Nanobody variants against a VOC domain-containing protein

The target is a VOC domain-containing protein: MRARRITANLKVADVGAAKNFYSDYLGLSTEEFNMGWVARYTSPDTGANVQLVTHDATAAEDSVISVHTDDVDGAYEEARRLGYEIVHPITTEEWGVRRFLVRAPDGNVVNIVRHRD

The starting nanobody, numbered sequentially along its chain, is: EVQLVESGGGLVQPGRSLTLSCAASGFTVSNYYMGWYRQAPGKQRELVAAIFRGSIYYADSVKGRFTISRDNAKNSIYLQMNSLRPEDTALYYCARGNGGGSDPYEFVWGQGTQVTVSS

Folding the sequences together gives this model.
Amino acid sequence: MRARRITANLKVADVGAAKNFYSDYLGLSTEEFNMGWVARYTSPDTGANVQLVTHDATAAEDSVISVHTDDVDGAYEEARRLGYEIVHPITTEEWGVRRFLVRAPDGNVVNIVRHRD
Amino acid sequence: EVQLVESGGGLVQPGRSLTLSCAASGFTVSNYYMGWYRQAPGKQRELVAAIFRGSIYYADSVKGRFTISRDNAKNSIYLQMNSLRPEDTALYYCARGNGGGSDPYEFVWGQGTQVTVSS
Repeated sequence: MRARRITANLKVADVGAAKNFYSDYLGLSTEEFNMGWVARYTSPDTGANVQLVTHDATAAEDSVISVHTDDVDGAYEEARRLGYEIVHPITTEEWGVRRFLVRAPDGNVVNIVRHRD
Repeated sequence: EVQLVESGGGLVQPGRSLTLSCAASGFTVSNYYMGWYRQAPGKQRELVAAIFRGSIYYADSVKGRFTISRDNAKNSIYLQMNSLRPEDTALYYCARGNGGGSDPYEFVWGQGTQVTVSS
């Protein structure tokens, strides 16, 4: 598979309470979006960013990173061939992304995702 | 071609109301993250409200005063702004995020509609 973009997912108890360290101290001052349980803070100068997340929208476990790829179905079949643990089977979510969660051999959970178009 | 066109801005007195509209073409609004953002002179653009399917988010500064809504038949979103204050003065933008409410990217922006709240 080929990663096009990687986003860090930082688990927090509450986005509003947690955000100032990232937005102010780290200078990630652009709140690109916020839905309450998830928000992305981005540097306006460099594009550096993180997501703050209280929980995954549909998966039983939270991922530490999201990896965007154009061929998520091929990535899924490759992960299965290689024997990686599938934490969340490949699905098209209600919000239009197609994704699965895989556990790396080191224990980190990774969200592999393709956005529509 | 994906396009967003805002309308409904204007000059109003404090305490009054306005309704902003965003007409979308080239995509179906109910399938995407849609947000209202605003930018005052010399300030960074900030999120005001967002909607995706049945989920809605409001910034603390507008919660209880502003209401976002979606009309799927008109392929449009709206922002009802009540109890307007001078600090609400800004250029208001409609935006679409590619994907849903959990990881939108590749944002598309309208041209903005000016709201000025002044005595």

All structures and binding outcomes here are computed rather than measured.

1. Up, down or flat: where does predicted binding go with F52N, S102F and P104S? Down. In CDR2, N52 trades target W95 for M35. In CDR3, F102 also leaves W95, for target N9 and V38, while S104 keeps the backbone hydrogen bond to target R40 but loses target F33. Lost aromatic packing may explain the drop, though no replacement is isolated.

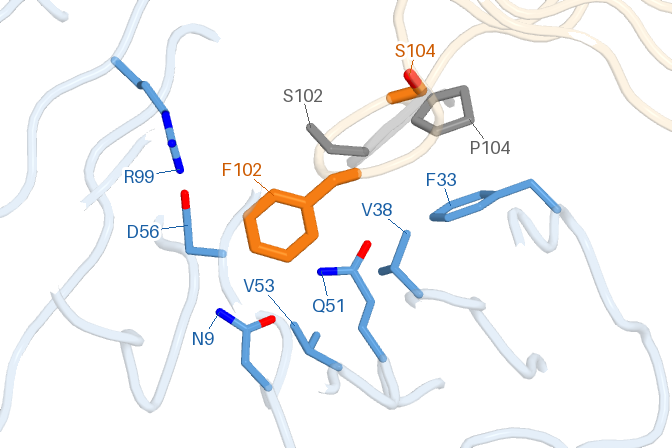
S102F and P104S near target N9, F33 and V38, with old side chains gray, new ones orange and target residues blue. Here and below, any dashes link polar atoms that lie close in one sampled model; the text follows the consensus of the predictions, so the two can differ.

2. Is the nanobody a worse binder after Y33F, N98Q and D103T? Yes, it is predicted to bind far worse. Originally, Y33 in CDR1 rests on target F33 and M35, N98 meets target H115 and R116, and D103 forms a salt bridge with target R40. Threonine cannot supply that charge, but the mutant has no reliable placement, leaving the cause open.

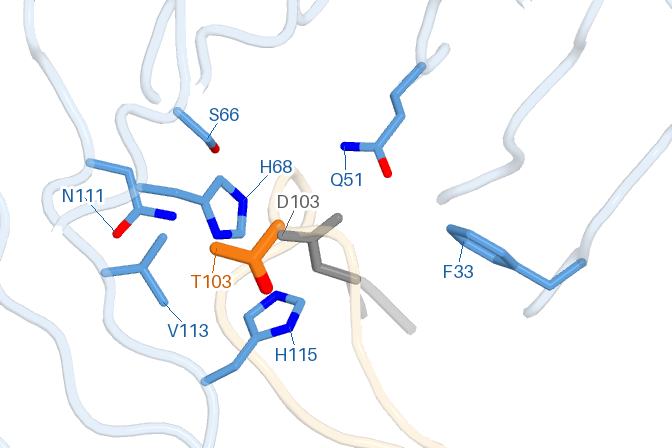
D103T with target H68, V113 and H115.

3. Can I order A50L without worrying about losing binding? No, predicted binding drops sharply. A50 in CDR2 only grazes target N34 and M35, and with leucine there the nanobody cannot be placed confidently. There may be room for little more than a methyl group.

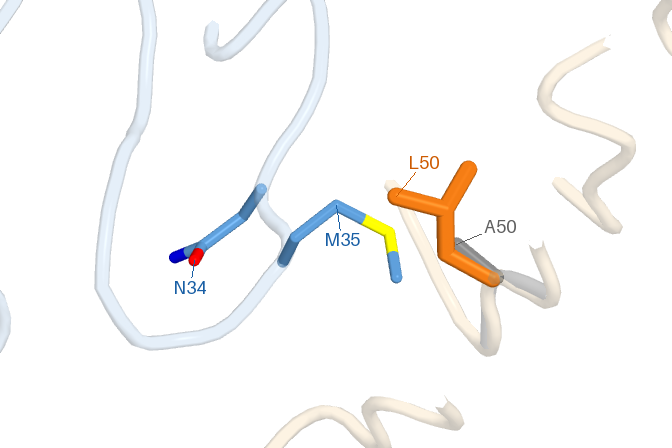
A50L laid onto the earlier pose, beside target N34 and M35.

4. True or false: A50V, F52M and S102T make a weaker binder? True, it is modelled as much weaker. F52 and S102 both lie against target W95 beforehand, and the mutant's position is uncertain. Crowding at binder position 50 would fit mutant 3, though the other replacements could contribute.

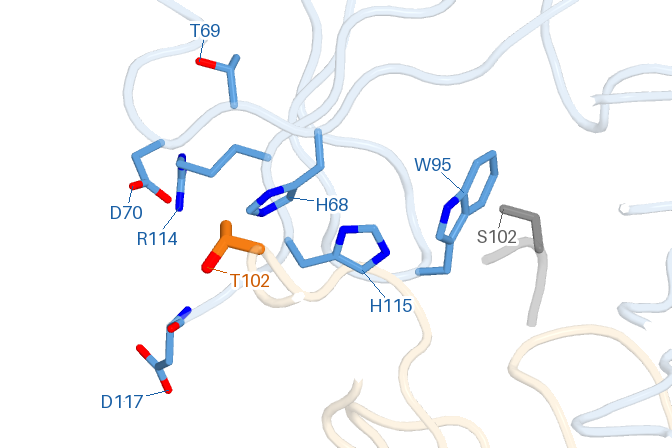
S102T laid onto the earlier pose, with target W95 and H115.

5. What does G101F do to the interaction with the target? It greatly loosens the predicted interaction. G101 in CDR3 brushes target F33, M35, W37, V38 and W95. F101 instead lies against target Q51, its backbone hydrogen-bonding to R40, and the nanobody shifts. Its neighbours gain contacts, but the ring probably displaces the loop from a better fit.

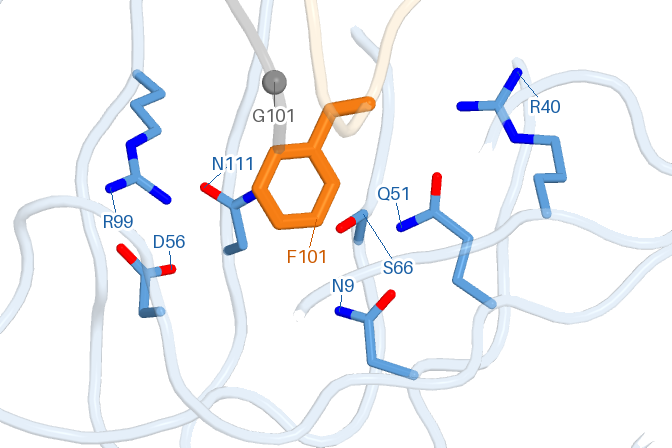
G101F near target R40 and Q51, with the old binder laid onto the new pose.

6. Does binding go up, go down or stay flat with Y32R, S55T and S102G? Down, by prediction. Position 32 in CDR1 moves from target R116 to W95, and T55 in CDR2 settles against target M35. G102 gives up W95 for a backbone hydrogen bond to target S66. These exchanges do not clearly explain the loss.

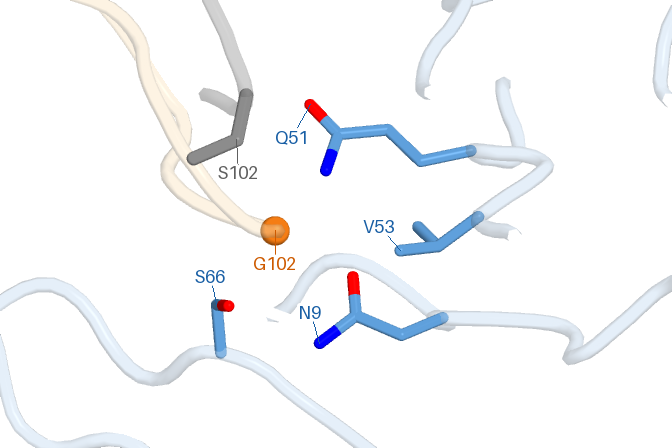
S102G near target Q51 and S66, with the old binder laid onto the new pose.

7. Is the mutant with S102Y, P104F and Y105F worse than the start, still the best design so far? No, it is predicted to bind better. Y102 leaves target W95 to reach N9, V53, H55 and D56, hydrogen-bonding to D62 and, through its backbone, Q51. F104 keeps target F33 and R40 and adds nonpolar M35. F105 retains target H115 but loses R5 and the hydrogen bond to H68. The broader packing plausibly outweighs those losses, and all three replacements carry forward.

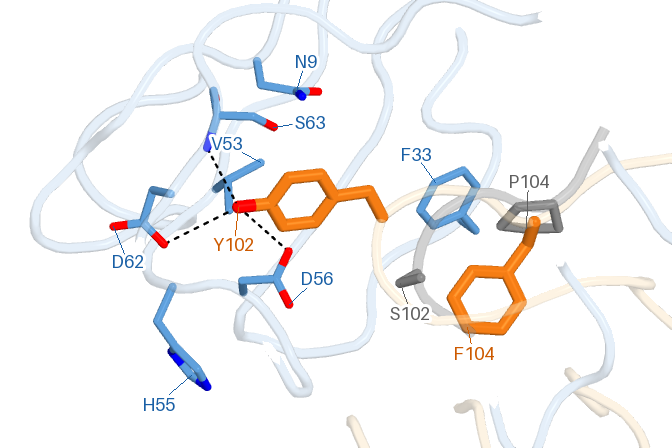
S102Y and P104F with target N9, F33, D56 and D62.

8. Can I add Y33L, I56W and G100R without sacrificing binding? No, binding is expected to fall steeply. Beforehand, Y33 sits against target F33 and M35, I56 in CDR2 skims M35, and the backbone of G100 in CDR3 hydrogen-bonds to target W95. No dependable complex emerges to show which change does the damage.

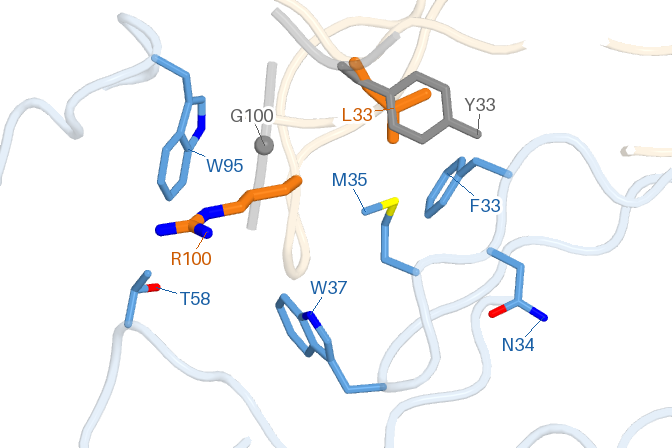
G100R and Y33L with target F33, M35 and W95.

9. True or false: F52Q weakens the binder? True, its computed binding is weaker. F52 touches both target M35 and W95, whereas Q52 keeps only M35. The hydrogen bond from binder G100 to W95 is among the other losses, although Y102 gains contacts. As with N52 earlier, a polar amide seems a poor substitute for a ring on this hydrophobic patch.

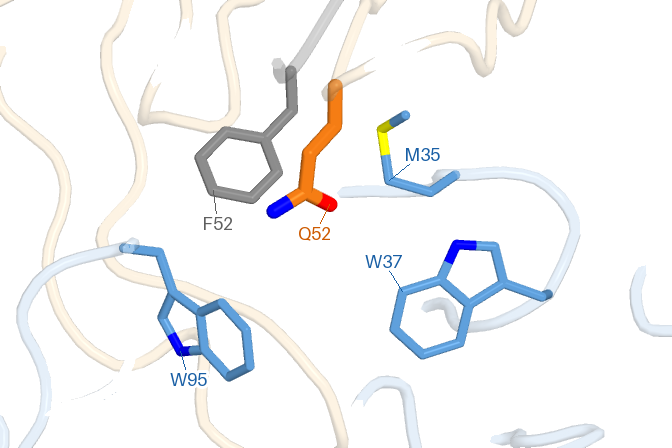
F52Q beside target M35, W37 and W95.

10. What do R53K, G99S and D103K do to the interaction? They loosen it severely in the prediction. R53 in CDR2 pairs with target E94, G99 lightly meets target W95 and V97, and D103 forms salt bridges with target R5 and R40. Lysine at 103 could repel those arginines, but the mutant yields no trustworthy structure to confirm this.

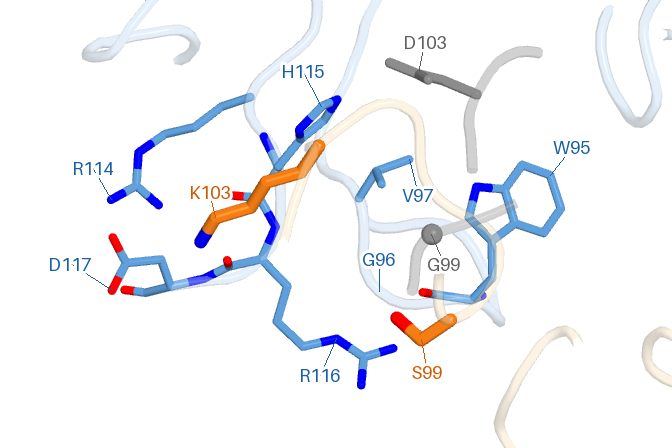
D103K and G99S laid onto the earlier pose, with target W95, V97 and H115.

11. Up, down or flat: how does binding respond to R53L, G100V and G101M? Predicted binding goes down. L53 loses the salt bridge to target E94, and V100 loses the backbone hydrogen bond to target W95. M101 presses on target W37, D56 and A57, where glycine made little contact, but this apparently cannot repay the lost polar interactions.

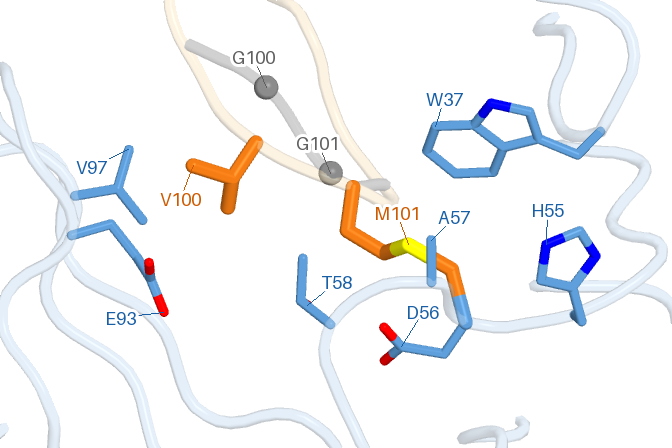
G101M and G100V with target W37, D56 and A57.

12. Does G100F leave a worse binder than the best design so far? Yes, it is modelled to bind worse. F100 lies against target T58, E93 and W95, but the backbone hydrogen bond to W95 goes, as does the packing of binder R53 on target E94. Glycine may allow a loop shape that side chains disturb.

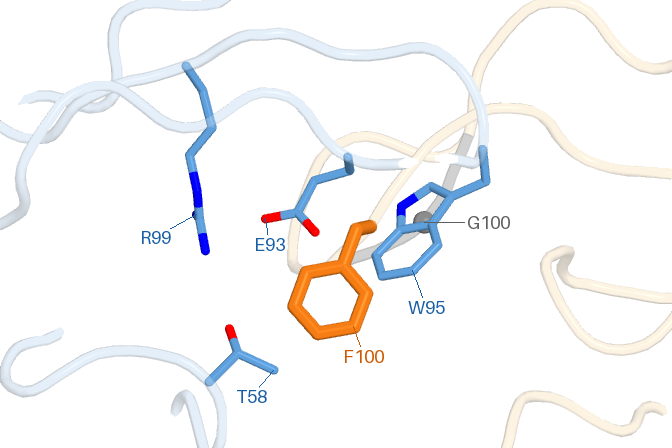
G100F beside target T58, E93 and W95.

13. Can I order F105Y without fear of losing binding? Yes, binding is predicted to improve. The restored CDR3 tyrosine keeps target H115, adds V97 and hydrogen-bonds to the backbone of R116, an interaction phenylalanine's side chain cannot make. The hydroxyl probably helps, even though binder D103 loses its bond to target H68. Y105 is kept.

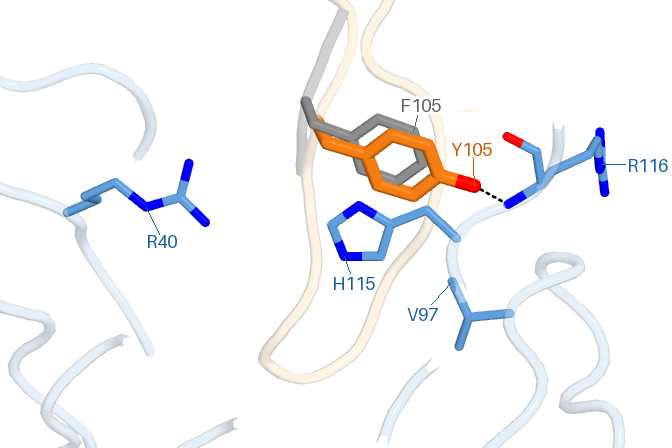
F105Y with target V97, H115 and R116.

14. True or false: Y33W, G101S and D103E weaken binding? True, it is computed to be far weaker. Before the change, Y33 contacts target F33 and M35, G101 skirts the patch around target W37, and D103 only grazes target V113 and H115. Every replacement adds bulk, so crowding is plausible, but the mutant's placement is too uncertain to tell.

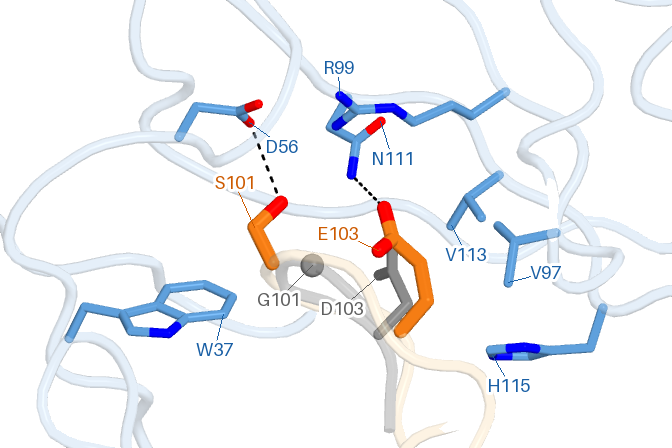
D103E and G101S with target W37, V113 and H115.

15. What happens to the interaction with Y32W, A50W and G101I? It is predicted to loosen greatly. W32 lacks the hydroxyl of Y32, which hydrogen-bonds to target R116, and large side chains replace A50, near target N34, and G101, near target W37. No convincing complex forms in the model. Mutants 3 and 5 suggest that enlarging either small residue could suffice.

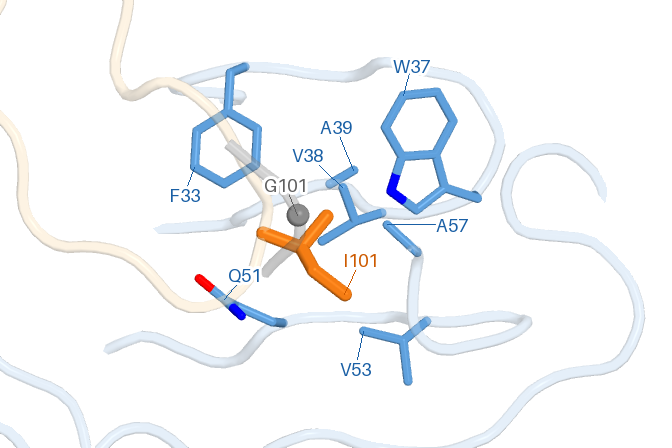
G101I laid onto the earlier pose, with target F33, W37 and V38.

16. Is binding up, down or flat after G100I? Far down, by prediction. I100 leans on target W95 but forfeits the backbone hydrogen bond to it. Binder F52 and S55 also lose their packing on target W37, and R53 its packing on target E94. A branched residue here seems to unsettle CDR2 as well as its own loop.

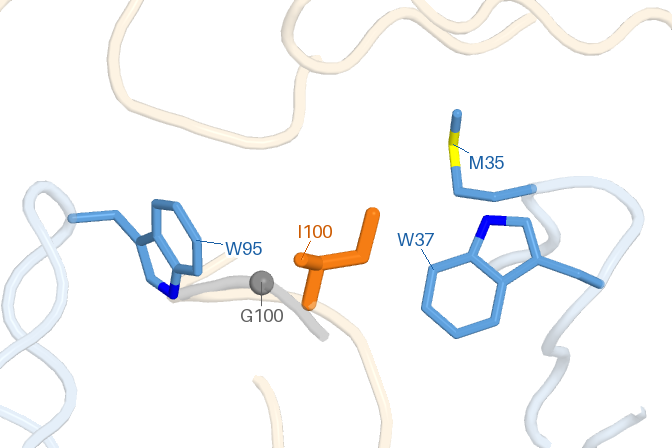
G100I with target M35, W37 and W95.

17. Is the binder worse after Y102V than the best design so far? No, it is expected to bind better. V102 keeps target D56 and the backbone hydrogen bond to Q51, while shedding contacts with N9, V53, H55 and D62. Binder D103 gains packing on target V97 and a salt bridge with R99, so the smaller residue may let the loop seat better. V102 carries forward.

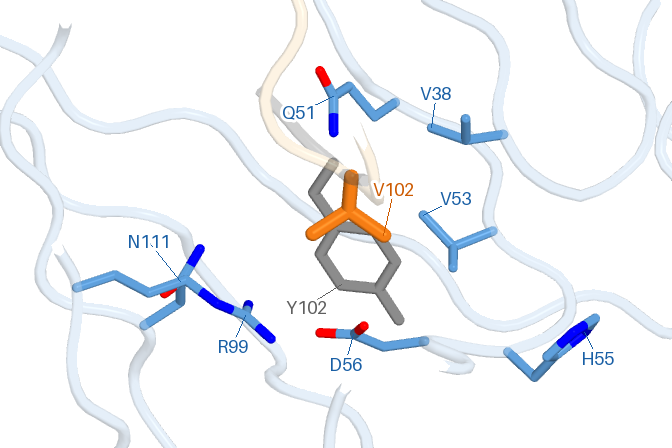
Y102V with target Q51, D56 and R99.

18. Can I order N31S, Y57W and F104I without risking binding? Yes, computed binding improves. S31 in CDR1 touches target E94, where asparagine had no lasting partner. W57 in CDR2 gives up a hydrogen bond to target N34 but spreads its larger ring over E31, N34, M35 and G36. I104 covers less than phenylalanine did, yet keeps target F33 and the backbone bond to R40. The credit cannot be divided, and all three are kept.

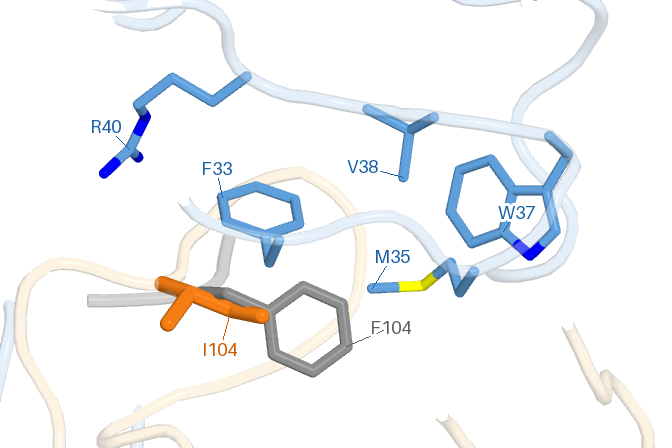
F104I with target F33, M35 and R40.

19. True or false: Y32H, S55R and I104L make a weaker binder? True, it is predicted to be much weaker. H32 only brushes target W95, on which tyrosine rested, and R55 lies against target W37 without serine's hydrogen bond. L104 retains target F33 and R40. This points toward binder positions 32 and 55, although leucine's different shape could also matter.

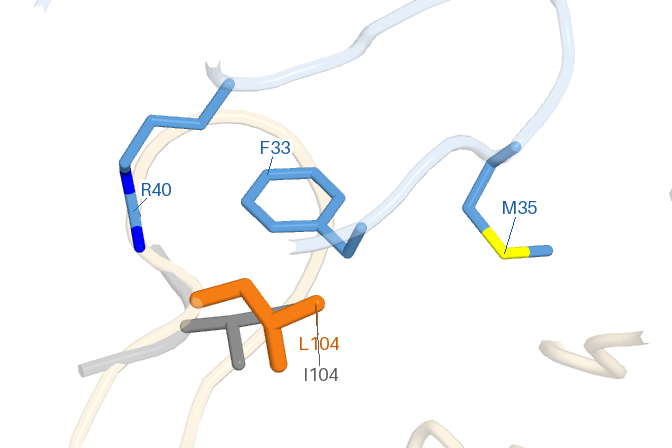
I104L with target F33, M35 and R40.

The best design overall is mutant 18, which differs from the start by N31S, Y57W, S102V and P104I and is predicted to bind far better: EVQLVESGGGLVQPGRSLTLSCAASGFTVSSYYMGWYRQAPGKQRELVAAIFRGSIWYADSVKGRFTISRDNAKNSIYLQMNSLRPEDTALYYCARGNGGGVDIYEFVWGQGTQVTVSS

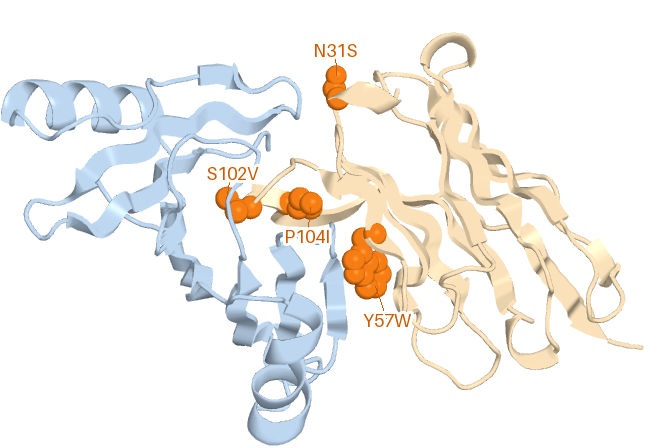
The final complex, with the target pale blue, the binder pale orange and side chains that differ from the start as orange spheres.

The predictions favor a binder that covers target F33, M35, W37 and W95 with aromatic side chains at positions 32, 33, 52 and 57. Around these, binder R53 supplies a positive charge for target E94, and S55 a hydrogen bond to target W37. In CDR3, they favor valine over tyrosine at 102, aspartate at 103, a hydrophobic residue at 104 that rests on target F33 while its backbone bonds to R40, and tyrosine at 105 against target H115.

The clearest things to avoid, each predicted to weaken binding on its own, are bulk at binder A50, G100 or G101 and a polar amide in place of F52. The preferences at 102 and 105 also rest on single replacements, while the others come from combined changes and are less certain.